# A nanobody against an ACT domain-containing protein

A cysteine sits on a helix of this target, an ACT domain-containing protein from Acidobacteriota, flanked by alanines and phenylalanines. Which side chains should a nanobody bring to that surface? Every structure and outcome here is computed, and nothing has been measured.

Target sequence: MAVTKQLSIMLENRGGAFALLCSKFAEKAINILGLMVPDQTGVAPVRLVVSSHEAAKKTLDDLNLKFSEEDVLLVQLSDRPGALGKLTRKLADRDIDLKYAYGTILKGAGRATVVLAVSDIEGAEKIAR

Starting nanobody: QVQLVESGGGLVQAGGSLRLSCAASGSTFSIIAMGWYRQAPGKERELVAAIVSGGGTVYADSVKGRFTISRDNAKNTVYLQMNSLKPEDTAVYYCNFLLNVLEGGFGQWRFYWGKGTPVTVSS

This is the structural model for those sequences.
Amino acid sequence: MAVTKQLSIMLENRGGAFALLCSKFAEKAINILGLMVPDQTGVAPVRLVVSSHEAAKKTLDDLNLKFSEEDVLLVQLSDRPGALGKLTRKLADRDIDLKYAYGTILKGAGRATVVLAVSDIEGAEKIAR
Amino acid sequence: QVQLVESGGGLVQAGGSLRLSCAASGSTFSIIAMGWYRQAPGKERELVAAIVSGGGTVYADSVKGRFTISRDNAKNTVYLQMNSLKPEDTAVYYCNFLLNVLEGGFGQWRFYWGKGTPVTVSS
Repeated sequence: MAVTKQLSIMLENRGGAFALLCSKFAEKAINILGLMVPDQTGVAPVRLVVSSHEAAKKTLDDLNLKFSEEDVLLVQLSDRPGALGKLTRKLADRDIDLKYAYGTILKGAGRATVVLAVSDIEGAEKIAR
Repeated sequence: QVQLVESGGGLVQAGGSLRLSCAASGSTFSIIAMGWYRQAPGKERELVAAIVSGGGTVYADSVKGRFTISRDNAKNTVYLQMNSLKPEDTAVYYCNFLLNVLEGGFGQWRFYWGKGTPVTVSS
């Protein structure tokens, strides 16, 4: 489990800016570890965690896209049932709220990579150790 | 696994037209983005056109007004209609999909590249 940076960008799924962002990530082969995409109504930000955070920021800057950064947890969980529930319980036992989670699966590992937004990043990191 | 199949390339006279297609098949997925890229010898791969799931599109300045990207969601297929072709459009054209592939109860975001289809525009 590691603390990492999440990028949040307000984009519409109908907009050319989102198409351009996706195309630049494809060109630069930026490895996506987590992506939360707004539905077609566009009421939520695009949330993004990548292996090359500075490259993604440069890409956003080059596109004149405003973004915010937030510390989140990048967690590798076994793909066994209940793995996320066990972690959530450990967090709750320490009075750490889980704001949201979203995930991706690491290729060939039998594991899921999950992004967690929590109320106490420093406390949550200690549980991971 | 996911497979991409490109078609429609070839040799064409300047001023002519070609239509490229690329279909994705295999695993269960949803499509986030589809696009066409090209690479001329000795140059970096560059964007030609892209379309995202919500319908947003983008084009390289060099192809605006001549090329049109479109899709058939029922067939998981992206198209590139190339009109008024010029010798500088000569390149290998690659399709690319950004897919969300469901495995282990979570989505996995992955780019998939086609093998490329050569397009040659003779003067």

Numbering is sequential along each chain. Each mutant is compared with the working design, the best so far, which is initially the starting nanobody.

## CDR2 and CDR3 along the helix and strands

Q: What does F111M do in CDR3?

A: The mutant is far less likely to bind, by the model. The binder's Phe111 rests against target Phe25, Ala26 and Ile32, but with methionine no reliable pose emerges. This greasy patch probably suits a broad, rigid ring better than a flexible chain.

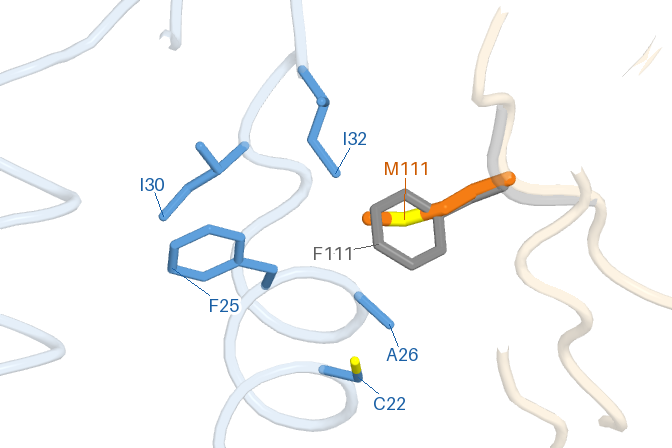
F111M near target Phe25, Ala26 and Ile32, with the old side chain gray, the new one orange and target residues blue. In every panel, a dashed line is a polar contact in that particular model; the text goes by what most predictions agree on, which may be fewer bonds.

Q: How does S53R+E103S+Q108G fare?

A: Predicted affinity is lower. None of the original residues holds the target steadily. Afterwards, Gly108 grazes target Ile32 and Leu33, and binder Trp109 gains a backbone hydrogen bond with that Ile32. These contacts leave the decline unexplained.

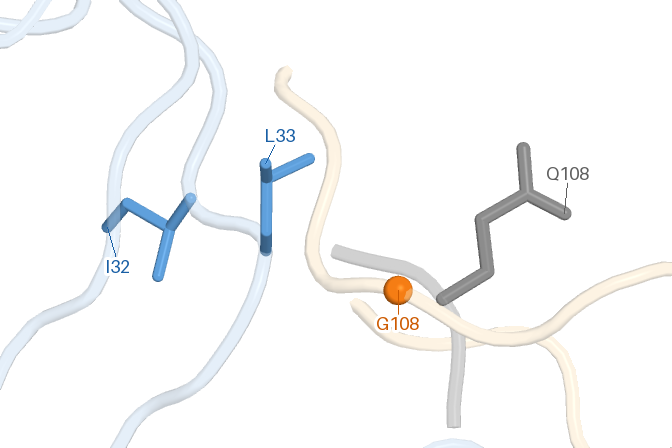
Q108G beside target Ile32 and Leu33.

Q: What about G55T in CDR2?

A: It is a much poorer predicted binder. The binder's Gly55 has no lasting target contact, yet threonine leaves the model without a dependable pose. The loop may need a backbone bend that glycine allows and a branched residue resists.

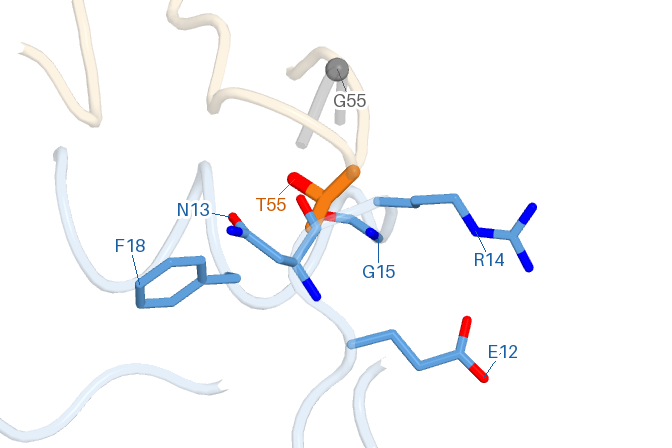
G55T near target Asn13, Arg14 and Gly15.

Q: What follows from V52I+G56S+Q108S?

A: This mutant underperforms badly in silico, and its placement is uncertain. Before the swaps, binder Val52 lies against target Phe18 and Ala19, Gly56 skims target Gly15, Gly16 and Ala19, and Gln108 makes no stable contact. Crowding at the helix is plausible, but no swap can be singled out.

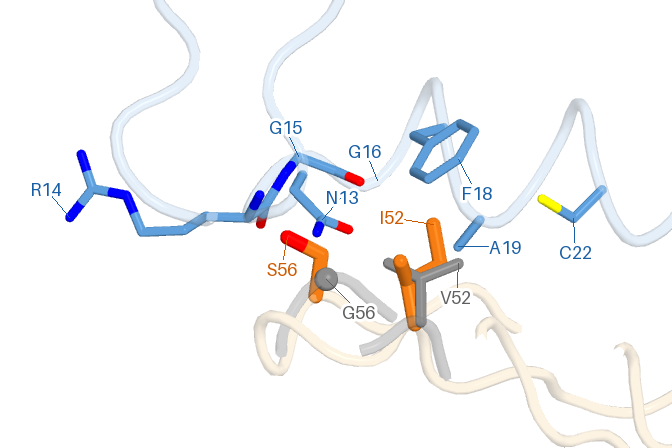
V52I and G56S near target Gly15, Gly16, Phe18 and Ala19.

Q: Does G107R change anything?

A: Predicted affinity is about the same. The binder's glycine brushes target Thr104, and arginine extends that light touch to Ile105 and Leu106. This CDR3 position seems to have room for a long side chain without rewarding it.

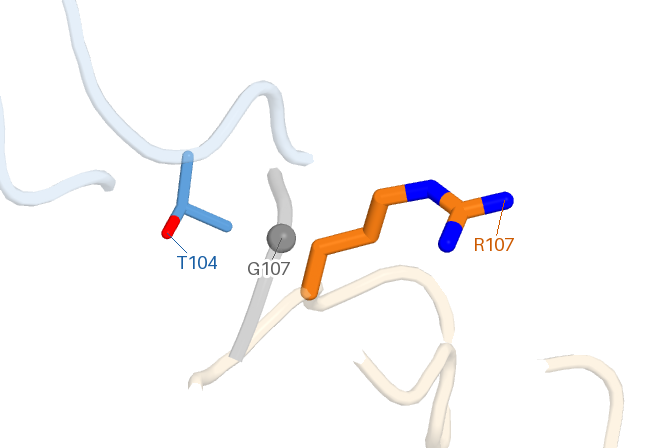
G107R beside target Thr104.

Q: How does CDR2 take A50V+G54Y+G55L?

A: The result is far inferior by the score. Binder Ala50 only grazes target Ala19 and Ser23, and neither glycine has a steady contact. With all three enlarged, no trustworthy pose remains. Losing Gly55 again may matter, though the other swaps could contribute.

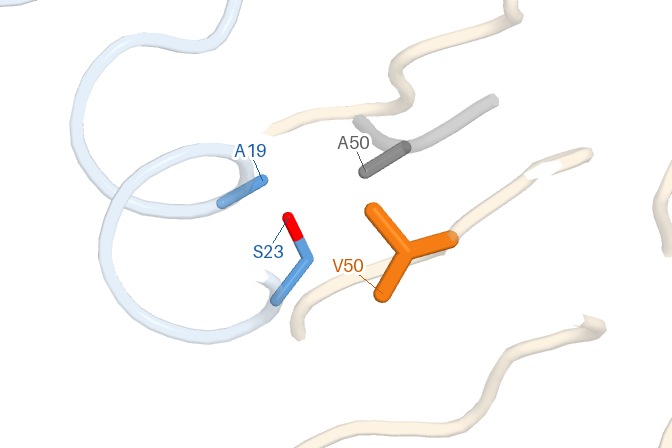
A50V beside target Ala19 and Ser23.

Q: And S53Q+F106L+Q108L?

A: It is a poorer predicted binder. All three positions start without firm contacts, and Gln53 gains none. The binder's Leu106 now brushes target Gln76, Leu106 and Thr113, its Leu108 leans on target Leu33, and its Phe111 reaches target Cys22. Extra contacts evidently do not guarantee a better prediction, and they cannot explain this one.

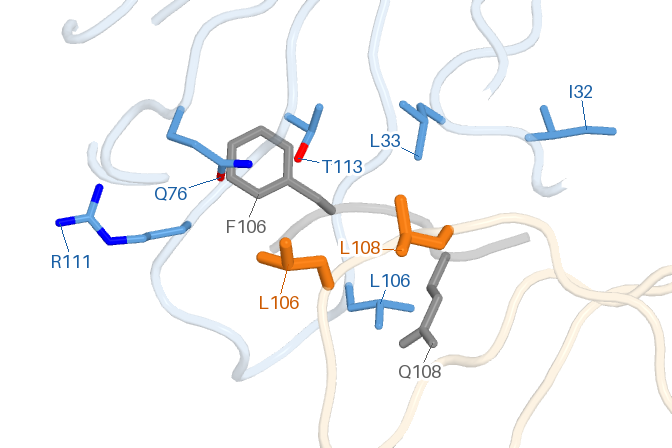
F106L and Q108L near target Leu33, Gln76, Leu106 and Thr113.

## CDR1 opposite the target's Cys22

Q: What happens with A33Y?

A: The mutant is more likely to bind, by the model, and becomes the working design. The binder's alanine touches only target Cys22, whereas tyrosine also covers target Ser23 and hydrogen-bonds to it. Binder Tyr37 loses its packing on Ser23, and Trp109 its packing on target Gly34. A flat ring over small helix residues apparently outweighs those losses.

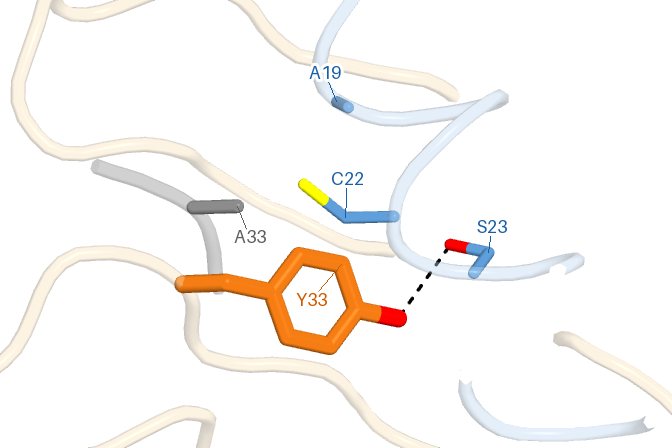
A33Y beside target Ala19, Cys22 and Ser23.

Q: Where does Y33I lead?

A: Predicted affinity is much lower. The tyrosine's packing and hydrogen bond give way to an unresolved pose. Since even alanine supports a pose here, lost contact is probably not the whole story, and isoleucine's branched shape may fit badly.

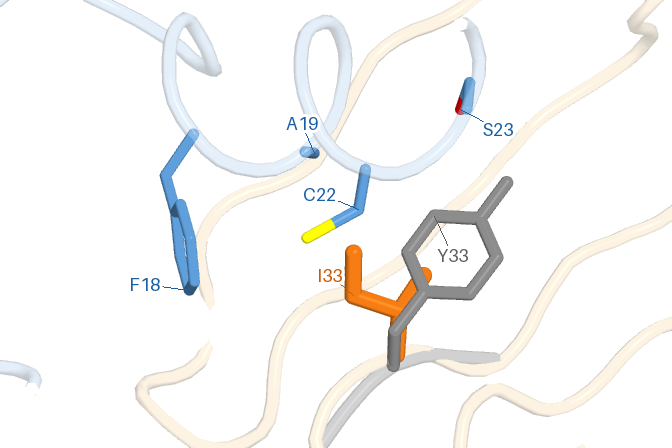
Y33I near target Ala19, Cys22 and Ser23.

Q: What comes of Y33F+N96I+W109F?

A: It outperforms the working design in silico and replaces it. Binder Phe33 gives up the hydrogen bond but spans target Ala19, Cys22 and Ser23. Ile96, like the asparagine before it, just reaches target Ala26. Phe109 keeps tryptophan's contacts with target Ile32 and Leu35 and adds Leu33 and Gly34.

Elsewhere, the binder's Gly104 backbone gains a hydrogen bond to target Arg111, while its Asn100 loses one to target Thr104. The swaps share the credit, though the tyrosine hydroxyl looks dispensable.

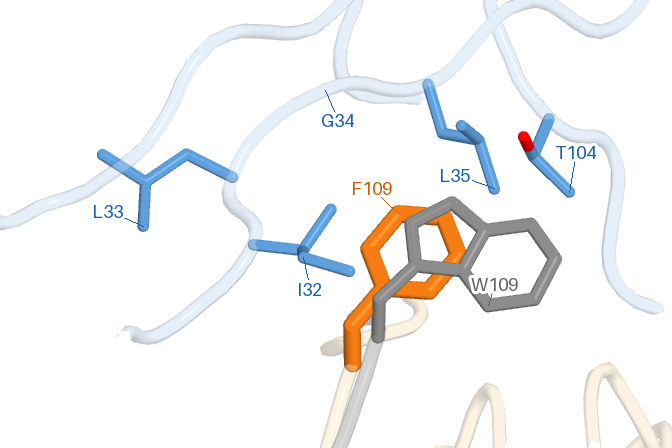
W109F beside target Ile32, Leu33, Gly34 and Leu35.

Q: How does F33V+T57H+G105N compare?

A: It is far less likely to bind, by the model. Binder Val33 keeps target Ala19 and Cys22 but misses Ser23. His57 turns threonine's light touch on the helix into a backbone hydrogen bond with target Gly16. Asn105 preserves glycine's backbone pairing with target Gly110 and Arg111, although the Gly104 bond disappears. The missing ring is a reasonable suspect, but it is not isolated here.

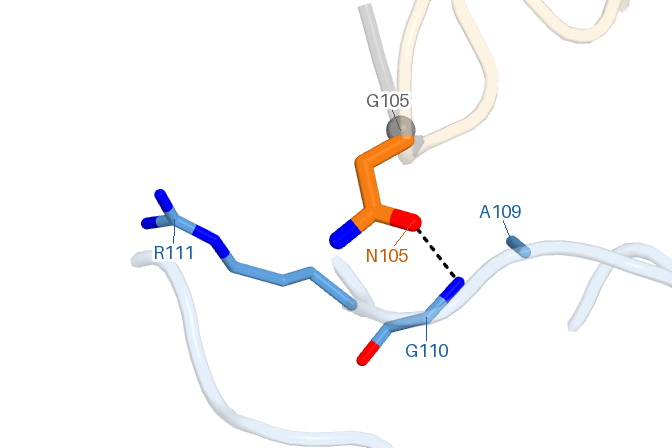
G105N beside target Ala109, Gly110 and Arg111.

## The helix ends and the loop leading to Arg111

Q: What is the effect of I96L?

A: The two designs are roughly level by the score, so Ile96 stays. Leucine sits more snugly on target Ala26 than isoleucine does, but either hydrophobic shape seems acceptable at this CDR3 position.

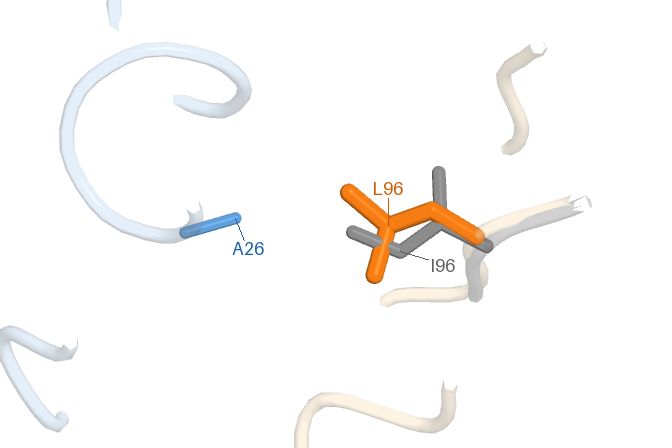
I96L beside target Ala26.

Q: What does a charge do in L102E?

A: Predicted affinity is lower. The binder's leucine rests on target Ala109, while glutamate lies against target Leu106 and forms a salt bridge with Arg111. CDR3 gains hydrogen bonds to target Gln76 and Thr113, but its Gly104 and Gly105 lose theirs to the target's Gly110–Arg111 stretch. The new bonds apparently fail to repay that loss.

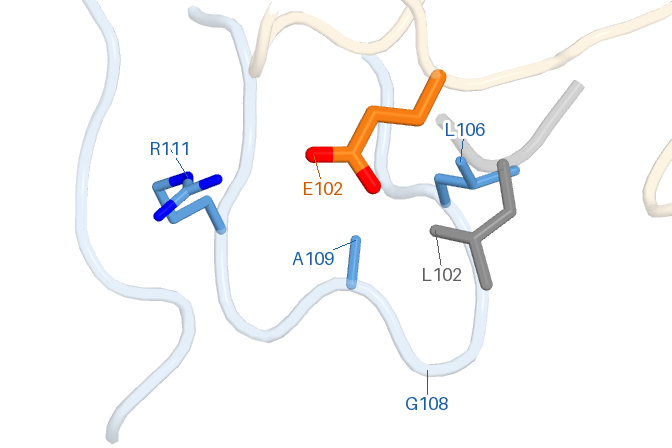
L102E near target Leu106, Ala109 and Arg111.

Q: Back in CDR2, what about V52L?

A: The mutant is far inferior by the score. Leucine meets target Phe18 and Ala19 just as valine does, so the contacts offer no explanation. A tight fit favoring the smaller side chain would also agree with the earlier Ile52 mutant.

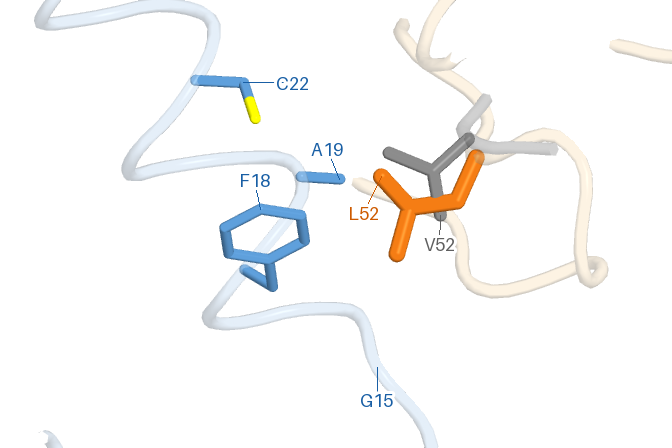
V52L beside target Phe18 and Ala19.

Q: What does T57S+L102I+G105L bring?

A: It underperforms in silico. Binder Ser57 skims the helix much as threonine does, but Ile102 lets go of target Ala109. Leu105 abandons the backbone pairing and merely grazes target Asp79, Arg80 and Pro81. Binder Gly104 loses its bond, and Phe106 moves from target Gln76 and Arg111 to Gly103 and Val114. The rearranged loop is a possible cause.

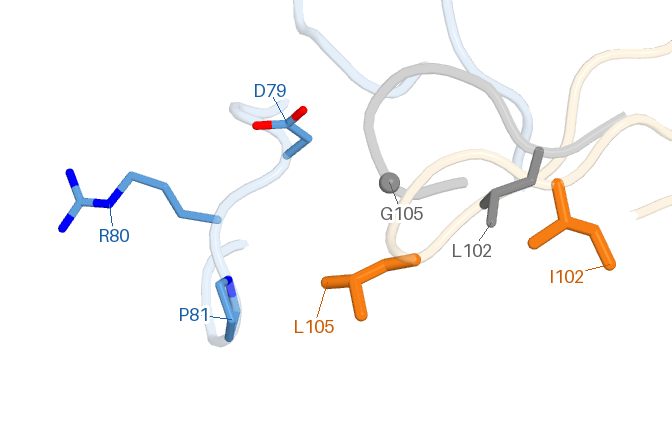
G105L and L102I, with target Asp79, Arg80 and Pro81.

Q: How does F33L+V52I+F109W turn out?

A: It is a much poorer predicted binder. Binder Leu33 retains only target Ala19, while Ile52 adds target Gly15 to valine's contacts. Trp109 trades target Leu33 and Gly34 for Thr104, and the backbone bonds to target Gly110 and Arg111 vanish. Any of these changes could contribute.

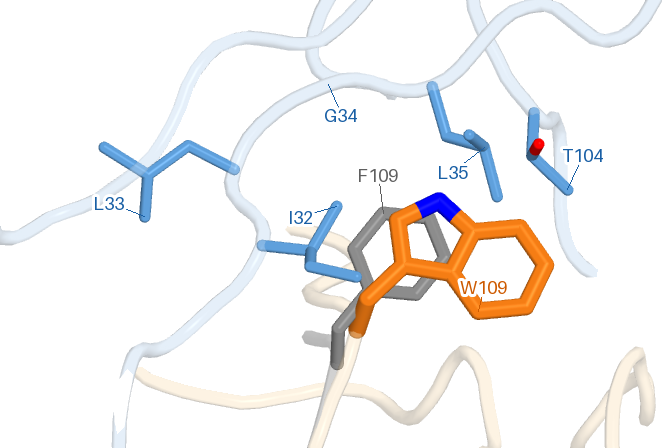
F109W beside target Ile32, Leu35 and Thr104.

## The whole interface

The best design overall carries A33F+N96I+W109F. Its predicted affinity is much higher than the starting nanobody's, and its interface is modelled with confidence.

Final nanobody: QVQLVESGGGLVQAGGSLRLSCAASGSTFSIIFMGWYRQAPGKERELVAAIVSGGGTVYADSVKGRFTISRDNAKNTVYLQMNSLKPEDTAVYYCIFLLNVLEGGFGQFRFYWGKGTPVTVSS

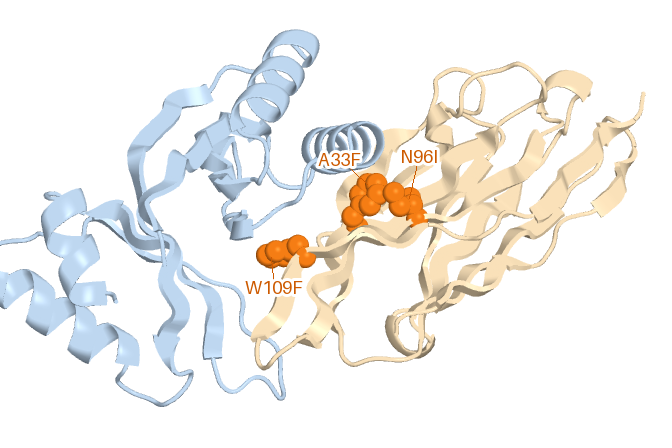
The final complex, with the target pale blue, the binder pale orange and side chains that differ from the start as orange spheres.

The predictions favor aromatic rings at three binder positions: 33 over target Ala19, Cys22 and Ser23, 111 against target Phe25 and Ala26, and 109 along target Ile32 to Leu35. Phenylalanine fills all three in the best design, though its advantage at 33 and 109 is never tested alone. Binder Val52, Val58, Leu47 and Trp113 add hydrophobic cover along the helix, and Tyr37 hydrogen-bonds to target Glu27 and the Ser23 backbone.

In CDR3, the predictions favor keeping Leu102 on target Ala109, with Gly104 and Gly105 bonding through their backbones to the target's Gly110–Arg111 stretch. Binder positions 96 and 107 tolerate the lone swaps tried there. The changes to avoid, by the model, are branched aliphatic residues at 33, enlarging Val52, replacing Gly55, methionine at 111, and a salt bridge from 102 that costs the loop its backbone pairing.